Client: The site on this target, a ricin B lectin domain-containing protein from Mycena pura, is mostly loops, with greasy side chains scattered among polar groups. How does a small helical binder cover the former without stranding the latter?

The target sequence is: MKLISAIATLTVTAVIQGAMAACSVPMDTGTVVIRDFQSNAFDLAYASSVDLTPVQTLNHKPGGGAQAWTIVADSKTGLYSIQNTGSGTYLSYTGAVTGMIPTCAQLCGHSAPFLWNITASGISNGCNIIEPSTGLVATSYKIINSATIGSTTPVTLQNFDGKVTQQIFTLANF

The starting minibinder is: MIAEEFKKVEDDPEALAKFMEEYLKKAEGISDPEEKELLKLYKQILEIFKDNPDLIKPYRDTMENILIQIFDK

In silico complex, binder last:
Amino acid sequence: MKLISAIATLTVTAVIQGAMAACSVPMDTGTVVIRDFQSNAFDLAYASSVDLTPVQTLNHKPGGGAQAWTIVADSKTGLYSIQNTGSGTYLSYTGAVTGMIPTCAQLCGHSAPFLWNITASGISNGCNIIEPSTGLVATSYKIINSATIGSTTPVTLQNFDGKVTQQIFTLANF
Amino acid sequence: MIAEEFKKVEDDPEALAKFMEEYLKKAEGISDPEEKELLKLYKQILEIFKDNPDLIKPYRDTMENILIQIFDK
């Protein structure tokens, strides 16, 4: 009749003490890295401030400003702007920048703010990043080719259709 | 093969754009629905930038990767 509460405290404490709350947007005092299911980070190509510059996933590089984002809540809507710290431009997508609104759109940088719906995925501690007017969801892609291709993948907007792994992103302190 | 051909044109923005357009069209016939949406997107990007080919350069790596995945599957 040992009170082996150590077993319960060990397992529960280890799981709960992870640095990430389940899709909690970090305090606005910090910079985040946005990682896909492969642990690749959202990367604004070359940290360029040029509109339509692609956002891609790339191996996380500590100290790289192209992968550092500031997420700020808009108190009126409950939506979020996602600003790249390297460029000062905002996460957007090609349809919003050009006025062409396809169902599959490349995430890109834009000088004008865009507001995203960031919600808990309901699976693990990950988030969905949702275009609020269409309901389309940010989606990354698996690299299945040889090592000679590199790790860069596009990020696009897709219908939510059960690709939970590819549409789940983690927000962590940069 | 595709990576080798990309290397031949990587320093010439107009040639790169034409190369991308040609391969995106070829890939369409063998791509699945998800890949077709990406190909449609990249065709739109090439059209947006047709008068400014230098703006296509940042898209090269992601376009190349998707083309290799489509042709090598």

Consultant: It begins by presenting its third and fourth helices. Binder L38, L41 and F49 meet target Y141, Q106 and L52 respectively, while binder Y59 and N65 hydrogen-bond to the target's backbone. Every structure and binding outcome here is a computed prediction, with nothing measured. Each round makes swaps in the template, the best binder so far, and is compared with it.

Client: What happens in the first round, with E37→N and Y59→M?

Consultant: Predicted binding is reduced. Y59 hydrogen-bonds to the backbone of target L52 and lies against target P54 and Q106, whereas methionine keeps only the P54 contact. Position 37 is marginal either way, so the tyrosine is the likelier loss, though the pair cannot prove it.

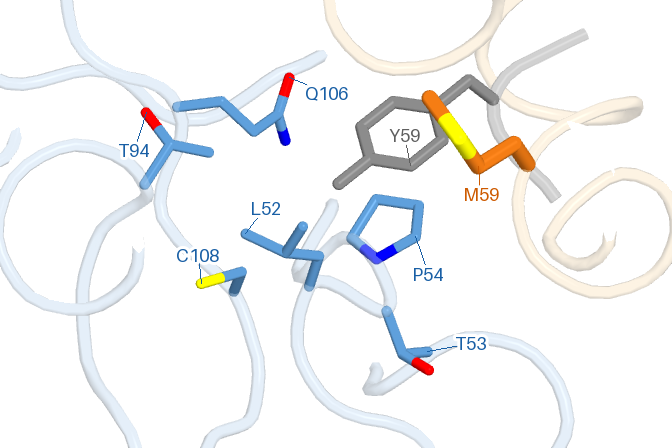
Y59→M beside target L52, P54 and Q106, with the old side chain gray, the new one orange and target residues blue. These views use one predicted model apiece and draw its polar contacts as dashes; the text follows the consensus of the predictions, so the two can differ.

Client: And L55→F with Y59→Q?

Consultant: The calculation strongly disfavors them and cannot place the binder reliably, so there are no new contacts to read. L55 only grazes target V50 in the template. Losing the tyrosine ring or crowding position 55 could each contribute.

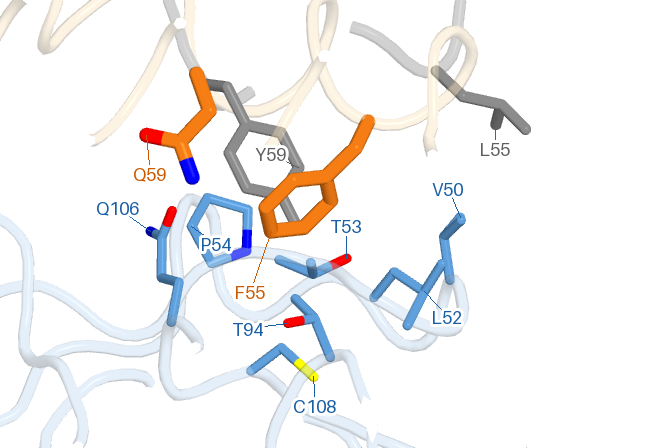
Y59→Q and L55→F near target V50, L52, P54 and Q106.

Client: What about Y42→N and F49→Y?

Consultant: Predicted binding is essentially unchanged, so the starting design remains the template. Y49 keeps the phenylalanine's contact with target L52 and adds a hydrogen bond to its backbone. However, binder Y59 and N65 lose their bonds to the target's backbone, which may cancel the gain. Neither residue at 42 holds a steady contact.

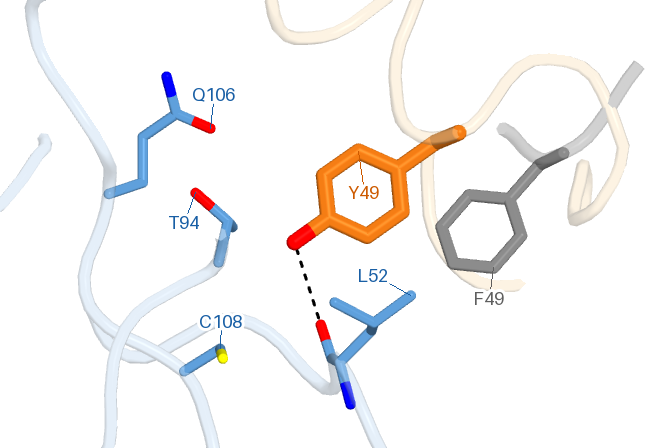
F49→Y with target L52, T94, Q106 and C108.

Client: Suppose the only swap is Y42→F.

Consultant: That is predicted to strengthen binding greatly, and it becomes the template. Neither ring touches the target steadily, so direct contacts don't explain it. Removing the hydroxyl may alter how the helices settle: binder D61, N65 and I68 gain contacts with target T152, P154 and I144 respectively, while T62 leaves target P154 and I68 leaves target N145.

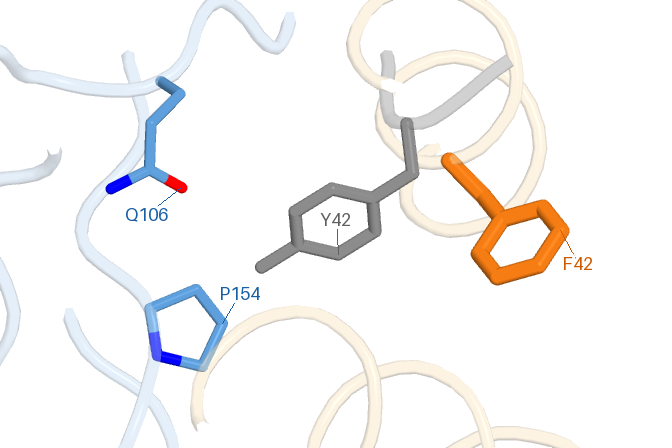
Y42→F shown with target Q106 and P154.

Client: How do L55→D and K57→H fare?

Consultant: This version is predicted to bind more weakly. L55 now rests against target L52 and K57 brushes target Y46, but neither replacement keeps a steady contact. A charged aspartate is a poor partner for leucine, which offers one explanation, although the histidine may share the blame.

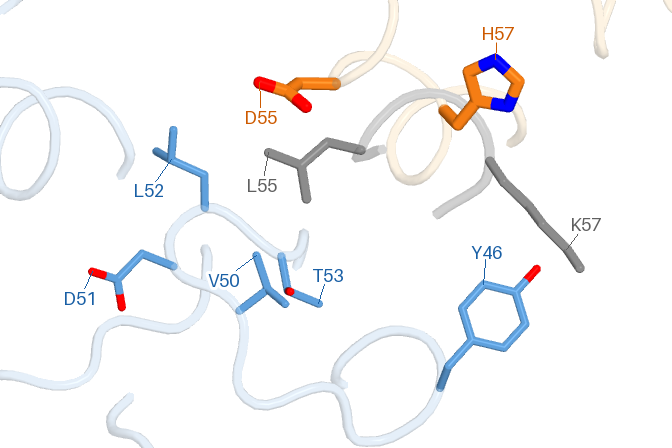
L55→D and K57→H near target Y46, V50 and L52.

Client: What do N52→D and K57→R do?

Consultant: They are predicted to weaken binding sharply. Binder N52 and K57 lose their faint contacts with target L52 and Y46, respectively. Binder L55 also leaves target L52, and N65 leaves target P154, while other contacts form along the third helix. The binder may be shifting, but these changes hardly account for so large a drop.

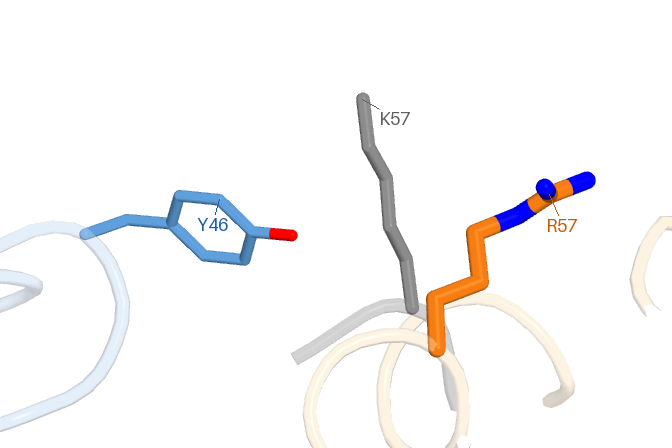
K57→R beside target Y46.

Client: Does E37→D make a difference?

Consultant: Predicted binding stays about level, and the template stands. Both acids touch target C104, so the shorter side chain seems to serve equally well.

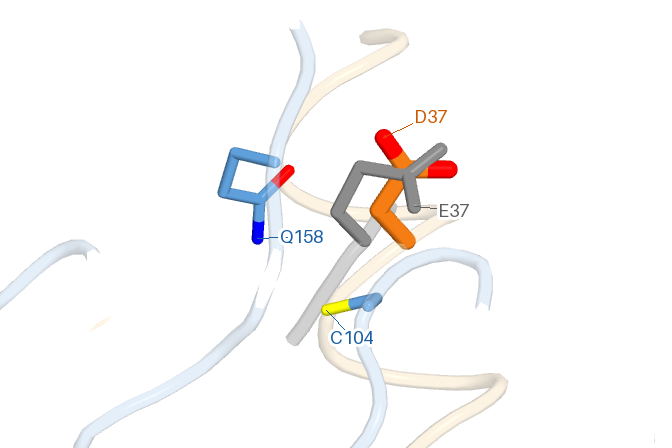
E37→D with target C104 and Q158.

Client: And N65→S?

Consultant: The calculation is indifferent, so asparagine stays. Serine preserves the hydrogen bond to the backbone of target T152. It gives up the contact with target P154, but binder I66 picks that up, perhaps compensating.

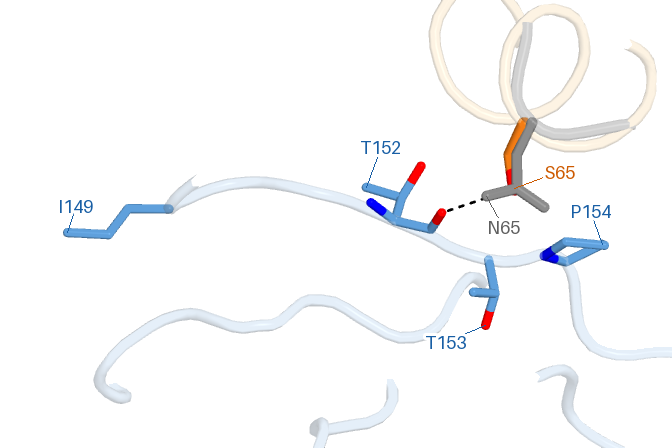
N65→S among target I149, T152, T153 and P154.

Client: What comes of D61→R with N65→F?

Consultant: Predicted binding is improved, and both swaps enter the template. Phenylalanine cannot make asparagine's hydrogen bond, but its ring spreads from target P154 across Y141, I144, I149 and T153. R61 keeps the contact with target T152 and reaches I149, as does binder E64. Covering this largely hydrophobic patch plausibly outweighs the lost polar contacts, which include binder Q69's bond to the backbone of target K142. Neither swap can be credited separately.

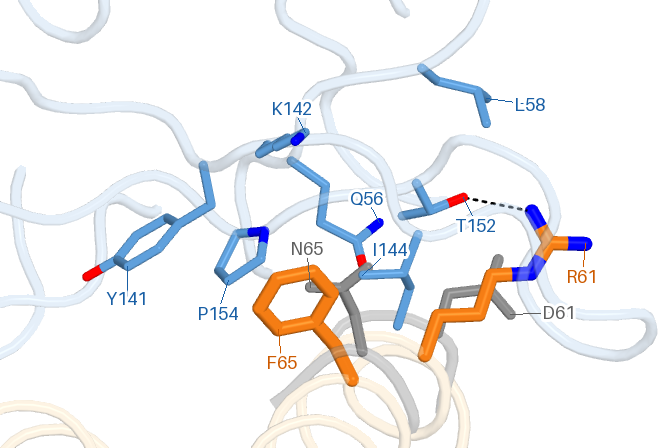
N65→F and D61→R with target Y141, I144, T152 and P154.

Client: How about K40→E and P58→Y?

Consultant: Predicted binding hardly moves, and neither is kept. Y58 retains proline's contacts with target Y46 and P54 and adds a hydrogen bond to target S48. E40 meets target C104, where lysine only skimmed T103. Yet binder T62 loses a hydrogen bond to target Q56 and F65 slips off target I144, so gains and losses may balance.

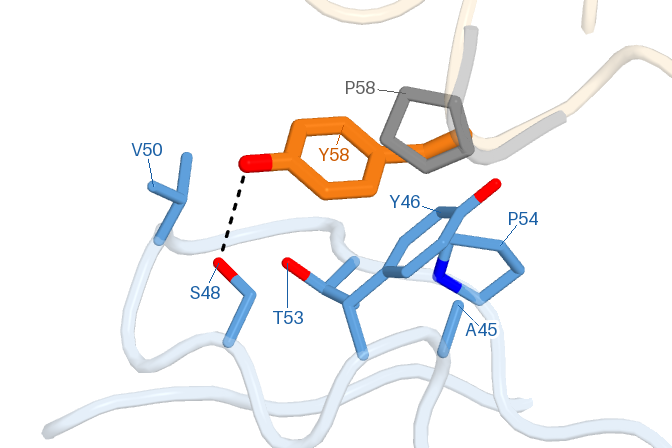
P58→Y near target Y46, S48 and P54.

Client: What follows from K7→R and K57→I?

Consultant: The pair is favored by the calculation and carried forward. K7, in the first helix, has no steady partner, whereas the longer arginine hydrogen-bonds to the backbone of target T148. Isoleucine at 57 just brushes target Y46, as lysine did. The new bond is the visible gain, but the swaps' contributions remain unseparated.

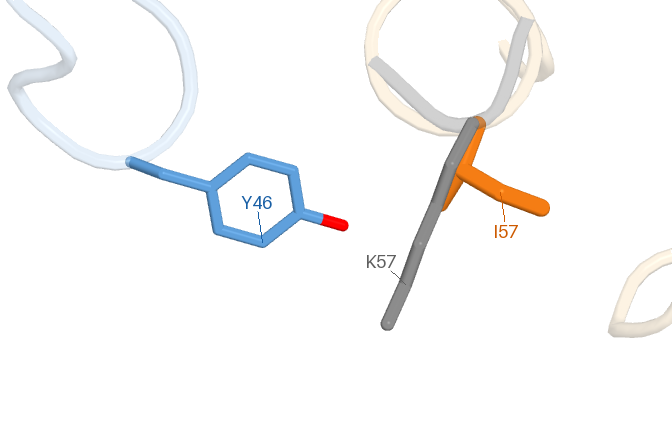
K57→I next to target Y46.

Client: What does Y59→L do alone?

Consultant: Predicted binding is greatly reduced. Leucine still touches target P54, but loses Q106, L52 and the hydrogen bond to L52's backbone. Binder T62 also loses its hydrogen bonds to target Q56. This swap isolates position 59, and agrees with the methionine and glutamine rounds. I infer that the spot needs tyrosine's combination of a broad ring and a hydroxyl that reaches the backbone.

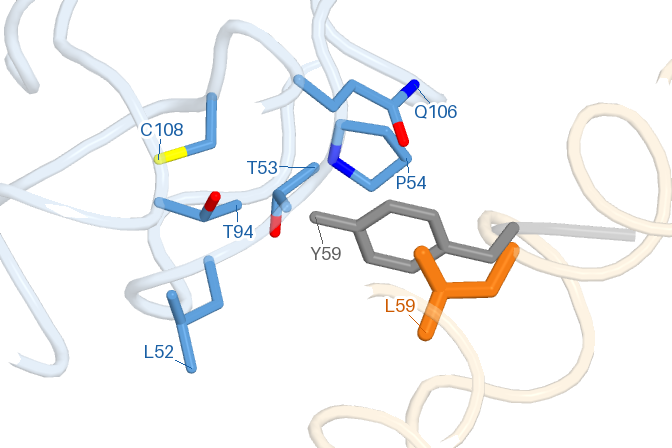
Y59→L with target L52, P54, T94 and Q106.

Client: And A3→N?

Consultant: Predicted binding is much the same, so alanine remains. It lies at the fringe near target T148, and asparagine merely trades that for a glancing contact with target S146.

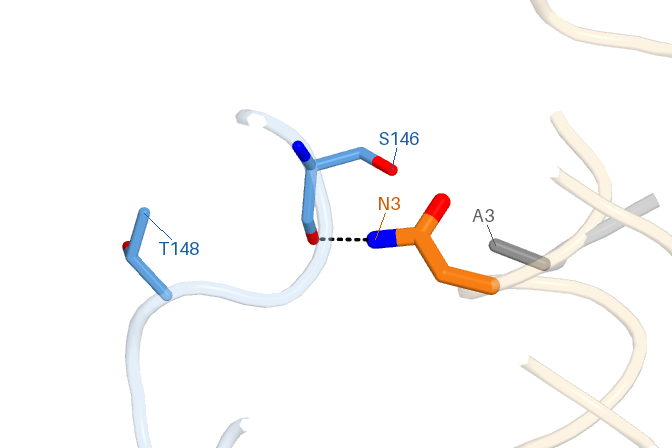
A3→N near target S146 and T148.

Client: What if E37→D comes with L55→M?

Consultant: Together they are predicted to weaken binding. Either acid only skims target C104 and Q158. Methionine keeps target L52 and adds V50, but binder P58 loses target Y46 and T62 loses its bonds to target Q56. Since E37→D was neutral in an earlier template, I suspect the longer methionine unsettles the fourth helix.

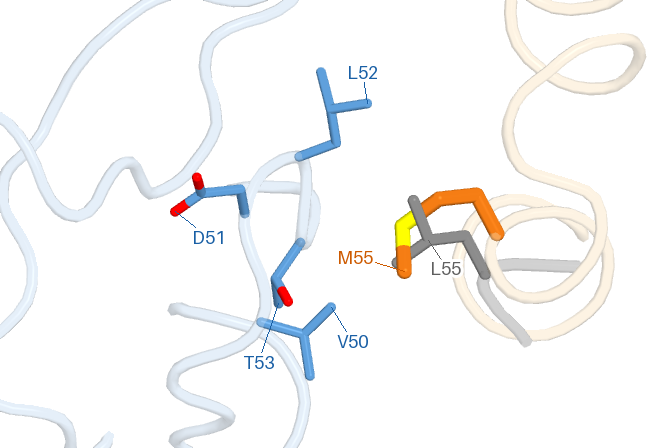
L55→M beside target V50, D51, L52 and T53.

Client: How do P58→H and F65→Y turn out?

Consultant: The calculation disfavors them. H58 adds target A45 to proline's contacts, and Y65 keeps the phenylalanine's partners while hydrogen-bonding to the backbone of target K142. Between them, however, binder T62 loses both target Q56 and P154. The added bulk may displace the middle of the helix, though either swap could be responsible.

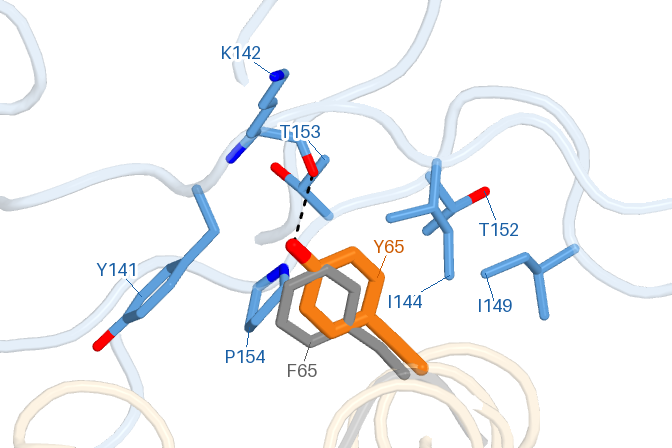
F65→Y among target Y141, K142, I144, I149 and P154.

Client: And L41→V?

Consultant: Predicted binding is effectively unchanged, and leucine stays. The smaller valine exchanges target Q106 for C104 and T156, while binder E34 and E37 engage target Y141. This position appears to accept either hydrophobic side chain.

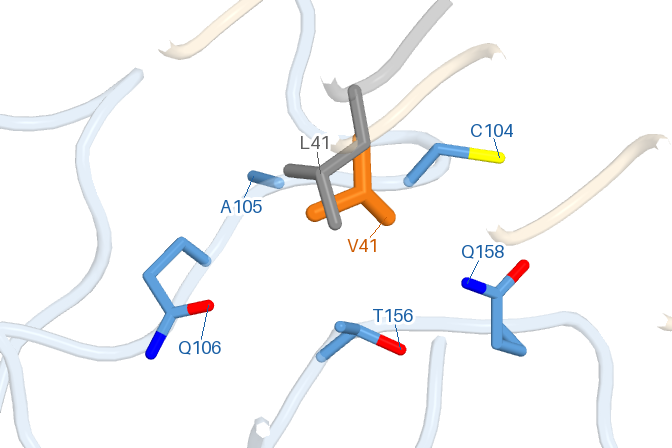
L41→V with target C104, Q106 and T156.

Client: Which design comes out best overall?

Consultant: The template carrying K7→R, Y42→F, K57→I, D61→R and N65→F. It is predicted to bind far more tightly than the start, and its modelled interface is confident.

Its sequence is: MIAEEFRKVEDDPEALAKFMEEYLKKAEGISDPEEKELLKLFKQILEIFKDNPDLIIPYRRTMEFILIQIFDK

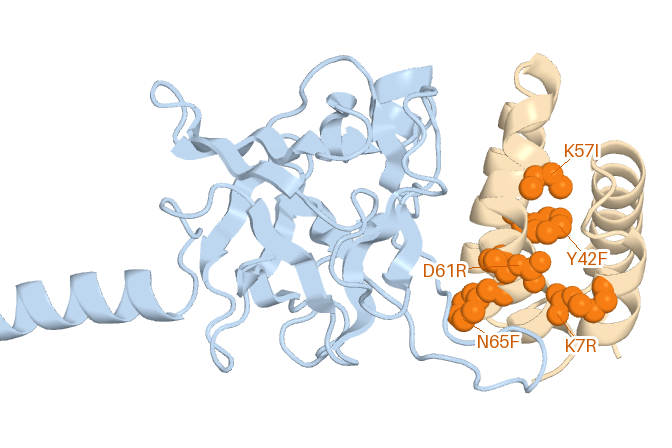
The final complex, with the target pale blue, the binder pale orange and side chains that differ from the start as orange spheres.

Client: So what does this target want from a binder?

Consultant: The predictions favor a fourth helix that combines hydrophobic cover with well-placed hydrogen bonds. They favor tyrosine at 59, lying against target P54 and Q106 and bonding to the backbone of L52. They also favor phenylalanine at 65, over the patch formed by target Y141, I144, I149 and P154, accompanied by arginine at 61. Between these, T62 bonds to target Q56, while L55 covers target L52 and P58 meets target Y46.

Outside that helix, L38 and a hydrophobic residue at 41 provide support, and phenylalanine at 42 is strongly favored despite having no steady target contact. Arginine at 7, reaching the backbone of target T148, is favored together with isoleucine at 57.

The predictions argue most clearly against replacing Y59. From paired swaps, they also caution against charge or extra bulk at 55, aspartate at 52, and histidine or arginine at 57. An added hydrogen bond is no guarantee of tighter predicted binding, especially when existing ones are lost in exchange.